# Side-chain choices in a minibinder against phosphoserine aminotransferase

The target, a phosphoserine aminotransferase from Ustilaginaceae: MSKPSISLTHAFTMTLTVGAPHALPGTPVGDRSFIPVTGGTVEGEGVEAKVTPNGGDFAIVRDGYGKLDVRVHAITQDGEALYIQYYGHLEVTSAVAKILGGDASAQSTNFDDQYLLTTPVIEAPATSKLAWVNRTVFVGKGRFEISSDGLAVVYEVFKAK

The starting binder, 76 residues long: MNEKIFDKKLEEYVKNKNIELTVEEAKEAYSAMSSYLEMMPTATAMSYDADGKSIKFTGEEMREFVKEYEKLLKEQ

The binder's second helix lies against the target from Ser94 to Asp103. The loop that follows reaches target Ala23, Pro25, Gly26 and Asp31, and the first strand pairs with the backbone of target Val92 and Ser94. All structures and binding changes here are computed predictions, not measurements.

Each variant is compared with the parent sequence, the best design up to that point.

## E28D/S47T

Binder Glu28, in the second helix, forms a salt bridge with target Lys98, while binder Ser47, in the first strand, makes backbone hydrogen bonds with target Val92 and Ser94. Does E28D/S47T favour binding or disfavour it?

It is predicted to favour it, and this variant becomes the parent sequence. Both interactions survive. Elsewhere, binder Lys56 gains a salt bridge to target Asp63 and binder Thr42 meets target Pro25, while binder Ser35 loses its hydrogen bond to target Asp103 and binder Met39 leaves target Pro21. Threonine's preference for strands may help, but neither mutation is tested alone.

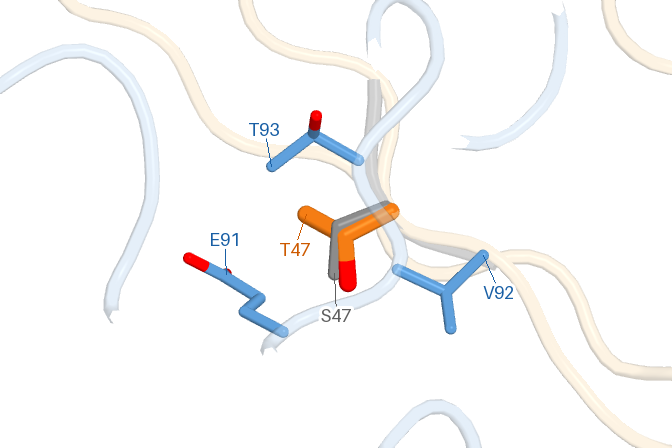
S47T beside target Glu91, Val92 and Thr93, with the old side chain gray, the new one orange and target residues blue. Only one of the repeated predictions is pictured each time, with dashes for its possible hydrogen bonds; the text follows the consensus of the predictions, so the two can differ.

## E20P/S35A

Binder Glu20, in a loop, has no lasting contact with the target, whereas Ser35, in the second helix, rests against target Gly101 and Asp103. Is the E20P/S35A variant a better binder than its parent?

No, they are predicted to be on par, and the parent stays. Pro20 likewise makes no steady contact, and Ala35 keeps the serine's neighbours.

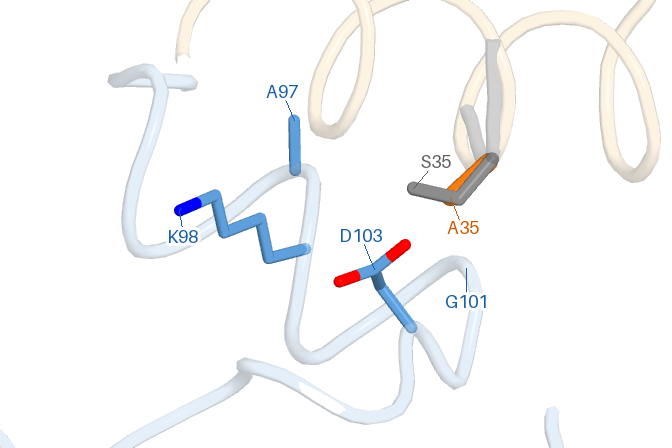
S35A, from the double variant, near target Gly101 and Asp103.

## S35A

Here only binder Ser35, touching target Gly101 and Asp103, is replaced. What consequence does S35A have for binding?

Essentially none is predicted, and the mutation is not kept. Alanine touches the same residues, which suggests that the hydroxyl is dispensable.

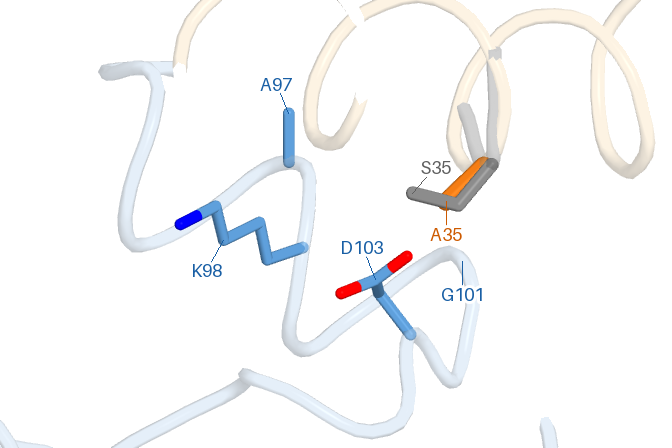
S35A with target Ala97, Lys98, Gly101 and Asp103.

## Y36I

Binder Tyr36, in the second helix, lies against target Val92 and Ala97. Would Y36I tighten or loosen the grip on the target?

It loosens the predicted grip greatly. The binder can no longer be placed reliably, so its contacts are unknown. Isoleucine is hydrophobic, but probably too short to cover this patch as the ring does.

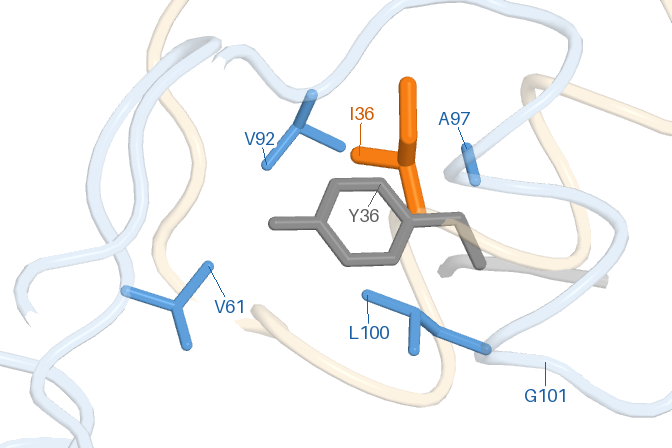
Y36I among target Val61, Val92, Ala97 and Leu100.

## M40F

Binder Met40, in the loop after the second helix, nestles against target Ala23, Pro25 and Asp31. Is M40F an upgrade?

No, it is a large predicted downgrade, with no dependable bound structure. A rigid ring may not fit where flexible methionine does.

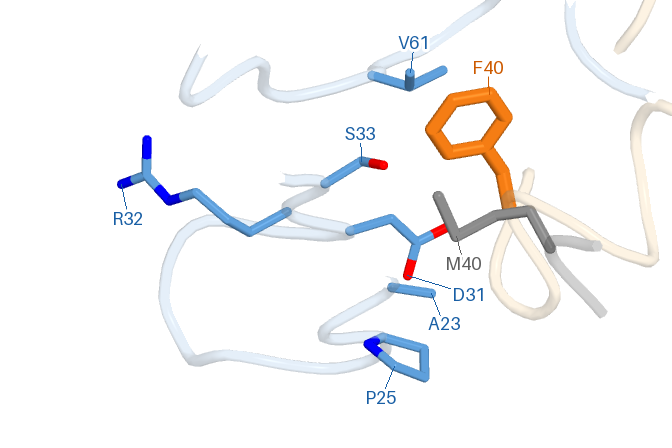
M40F near target Ala23, Pro25, Asp31 and Ser33.

## T42H

Binder Thr42, in the same loop, touches target Pro25 and Gly26 and hydrogen-bonds to Asp31 and the Gly26 backbone. Would you expect T42H to destabilise the complex?

Yes, the modelled complex is strongly destabilised. His42 only grazes Gly26 and Asp31, and the binder shifts. Its Ser35 leaves target Gly101 and Asp103, its Met40 trades target Ala23 for Val61 and Val92, and its Tyr36 bonds to the backbone of target Gly64. Threonine's small size and hydroxyl probably anchor the loop.

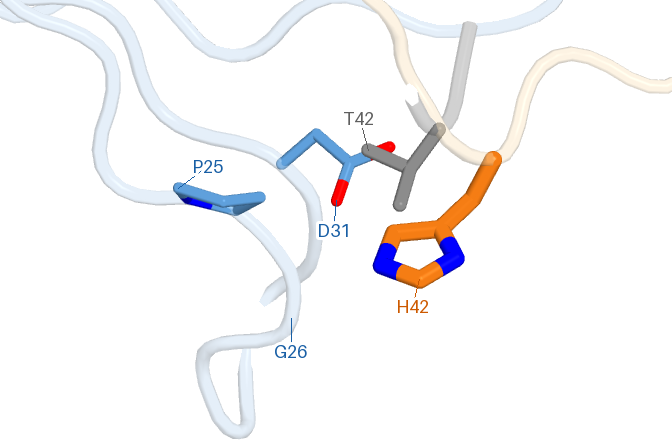
T42H beside target Pro25, Gly26 and Asp31.

## S35M

Binder Ser35 sits close to target Gly101 and Asp103. Does S35M favour binding or disfavour it?

The prediction disfavours it heavily and leaves the binder's placement uncertain. Since alanine is tolerated, the likely problem is lack of room for a long side chain.

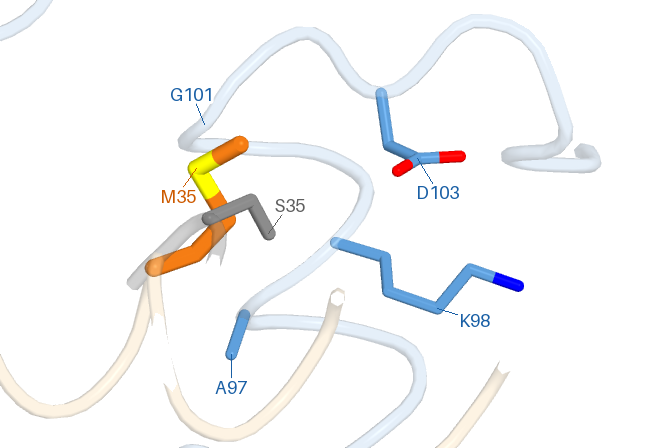
S35M facing target Ala97, Lys98, Gly101 and Asp103.

## T47L

Binder Thr47 pairs through its backbone with target Val92 and Ser94. Does T47L make a better binder than the parent sequence?

No, it is predicted to make a far poorer one, with no trustworthy structure to inspect. Leucine may support the strand less well than threonine, or suit the polar surroundings near target Glu91 poorly.

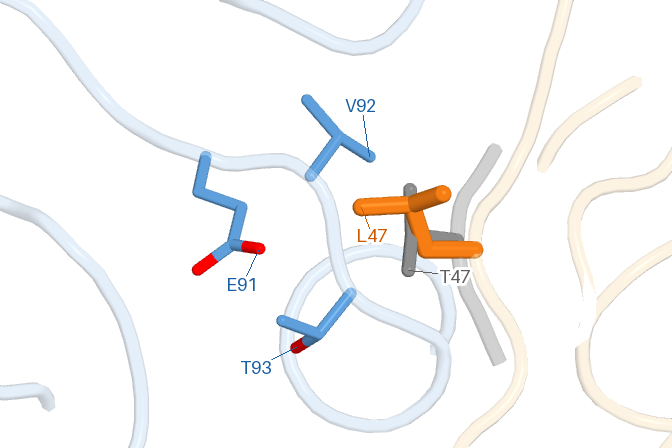
T47L next to target Glu91, Val92 and Thr93.

## T47Y

The parent still has Thr47, with its backbone bonds to target Val92 and Ser94. What does T47Y do to binding?

Predicted binding becomes stronger, and this variant becomes the parent sequence. Tyr47 keeps the strand pairing and also reaches target Gly64, Tyr65 and Glu91. A flat ring with a polar tip seems to suit this surface in a way that leucine does not.

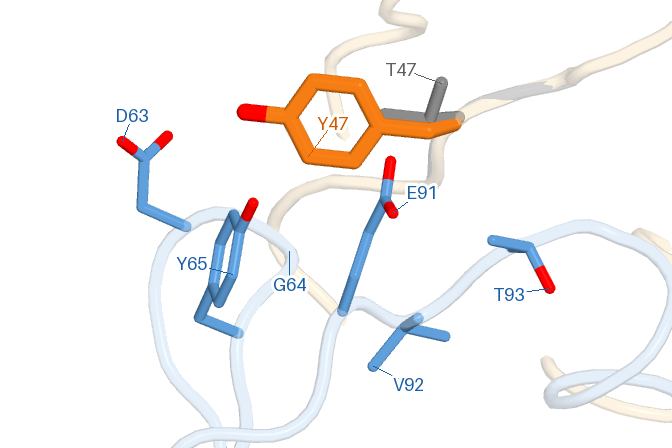
T47Y with target Gly64, Tyr65, Glu91 and Val92.

## K56R

Binder Lys56, in the second strand, forms a salt bridge with target Asp63. Would K56R tighten or loosen the grip?

It loosens the modelled grip a great deal. Arg56 keeps the charge but only brushes Asp63. Binder Met39 also moves from target Ala23 to Pro21, and binder Asp49 meets target Thr93. Arginine's broader tip may be unable to adopt the geometry that the bridge needs.

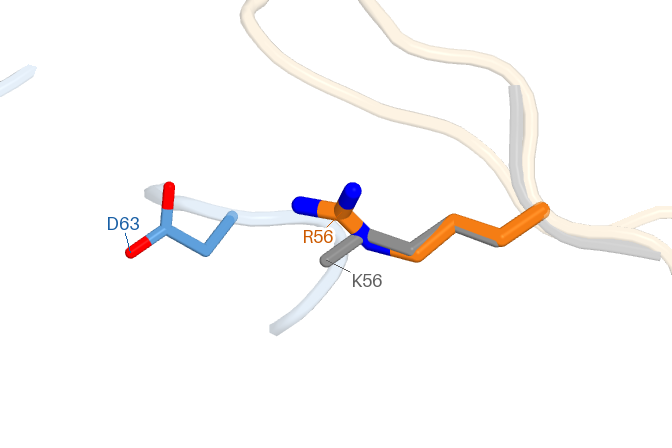
K56R opposite target Asp63.

## D49K

Binder Asp49, in the first strand, lies near target Glu91, which is also negatively charged. Is D49K an upgrade?

Yes, it is a predicted upgrade and joins the parent sequence. Lys49 lies along target Glu91 and Thr93 and forms a salt bridge with Glu91. Replacing repulsion with attraction is the likely explanation.

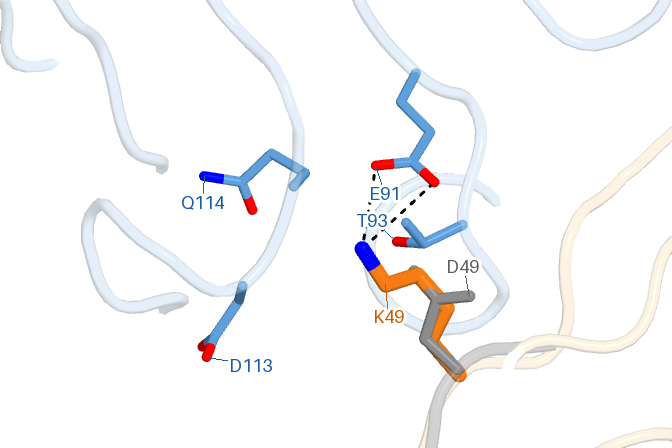
D49K near target Glu91, Thr93 and Asp113.

## A43S/K49R

Binder Ala43, in the loop, skims target Asp31, while binder Lys49 touches target Thr93 and pairs with Glu91. Would you expect A43S/K49R to destabilise the complex?

Yes, severely, according to the prediction, which yields no reliable arrangement. Serine might disturb the loop or arginine might spoil the salt bridge, but their effects cannot be separated.

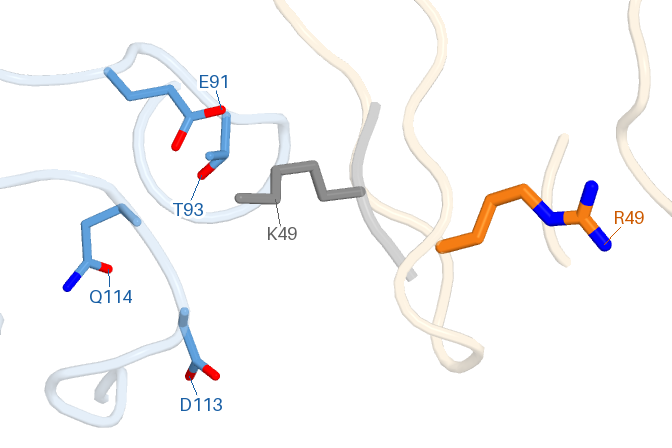
K49R, with the variant laid onto the earlier design's pose, near target Glu91, Thr93 and Asp113.

## M40F/T42N

Binder Met40 touches target Ala23, Pro25 and Asp31, and binder Thr42 hydrogen-bonds to target Gly26 and Asp31. Does M40F/T42N favour binding or disfavour it?

It strongly disfavours computed binding. Phe40 lies against target Ser33 and Leu100 instead, and Asn42 holds Asp31 but loses Pro25 and Gly26. Binder Pro41 also leaves target Pro25. The loop appears to be reseated, and since M40F fares badly alone, the share due to T42N is unclear.

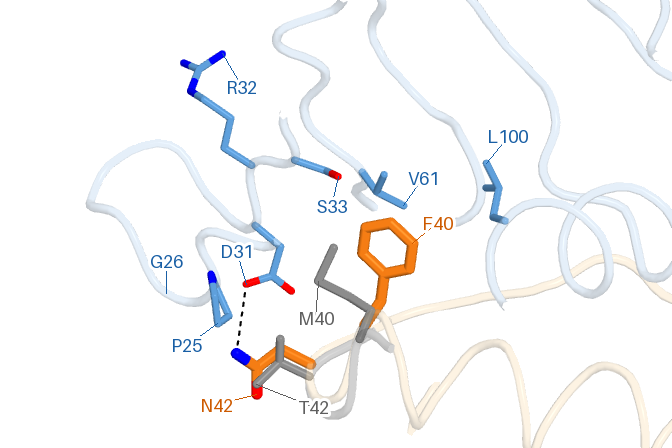
M40F/T42N among target Pro25, Gly26, Asp31, Ser33 and Leu100.

## S35E

Binder Ser35 adjoins target Gly101 and Asp103. Is the S35E variant a better binder than its parent?

No, it is predicted to be poorer. Glu35 keeps both contacts but brings a negative charge close to Asp103. Repulsion, perhaps with crowding, probably accounts for the loss.

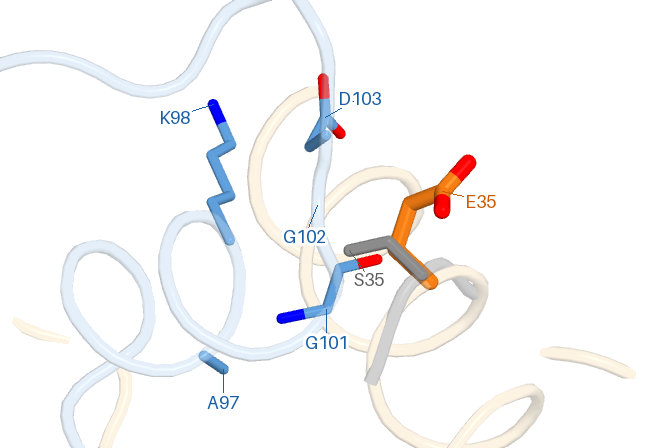
S35E beside target Lys98, Gly101, Gly102 and Asp103.

## S35N/Y47S

Binder Ser35 meets target Gly101 and Asp103, and the ring of binder Tyr47 covers target Gly64 and Tyr65. What consequence does S35N/Y47S have for binding?

Predicted binding becomes much weaker. Asn35 adds a hydrogen bond to Asp103, while Ser47 keeps only the backbone pairing. Losing the ring is a plausible cause, although the larger residue at position 35 may contribute.

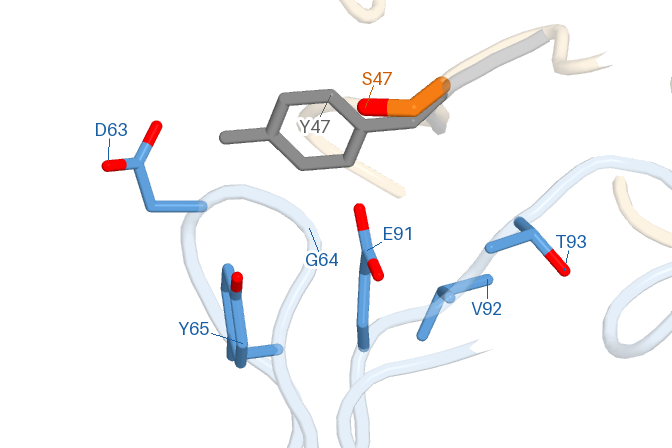
Y47S near target Gly64, Tyr65, Glu91 and Val92.

## M46N/K49R

In the binder's first strand, Met46 rests on target Val92, Ser94 and Ala97, and Lys49 pairs with target Glu91. Would M46N/K49R tighten or loosen the grip?

It is predicted to loosen it sharply, and no credible bound position emerges. A short polar amide probably suits this largely nonpolar patch poorly. However, K49R is never tested alone and could be responsible both here and alongside A43S.

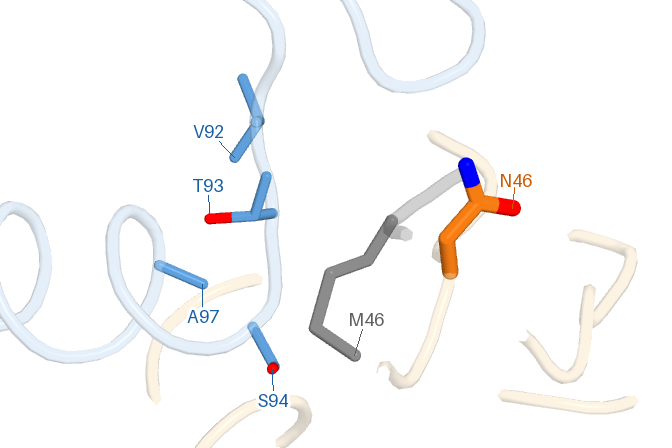
M46N facing target Val92, Thr93, Ser94 and Ala97.

## Y47F

Binder Tyr47 contacts target Gly64 and Tyr65 while its backbone pairs with Val92 and Ser94. Is Y47F an upgrade?

No, it is a predicted downgrade. Phe47 keeps all these interactions and also touches target Glu91, so its contacts do not explain the result. The tyrosine hydroxyl may simply suit this partly polar surface better.

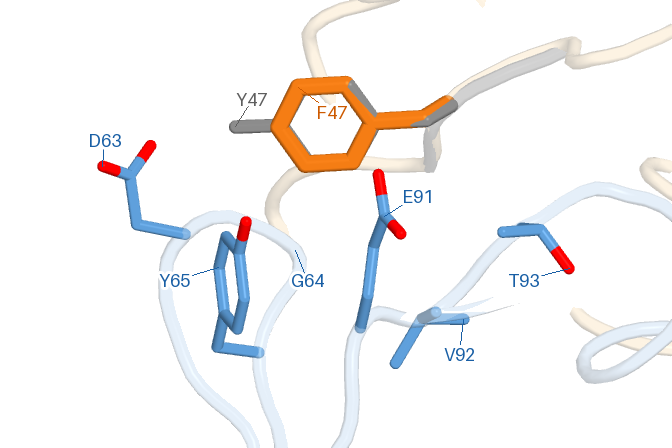
Y47F alongside target Asp63, Gly64, Tyr65 and Glu91.

## E28D/S47Y/D49K

The best design carries E28D/S47Y/D49K, with position 47 reached by way of threonine. It is predicted to bind far better than the start, and its interface is modelled with confidence.

Its sequence: MNEKIFDKKLEEYVKNKNIELTVEEAKDAYSAMSSYLEMMPTATAMYYKADGKSIKFTGEEMREFVKEYEKLLKEQ

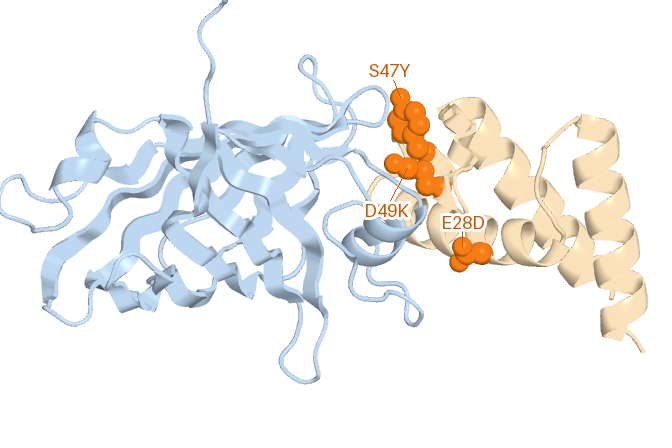
The whole final complex, with the target pale blue, the binder pale orange and the side chains that differ from the start as orange spheres.

The predictions favour a binder strand paired with target Val92 and Ser94, carrying tyrosine at 47 to cover target Gly64 and Tyr65. They also favour complementary charges: lysines at binder positions 49 and 56 facing target Glu91 and Asp63, with an acidic residue retained at 28 opposite target Lys98.

In the binder's helix and loop, they favour a small residue at 35, tyrosine at 36, flexible methionine at 40 and threonine at 42 to hydrogen-bond with target Gly26 and Asp31. Binder Met46 probably matters too, although it is never changed alone.

They disfavour acidic side chains near target Glu91 or Asp103, long ones at binder position 35, and rings at 40 or 42. Even conservative swaps such as K56R and Y47F cost predicted binding, so matching charge or overall shape appears not to be enough at this site.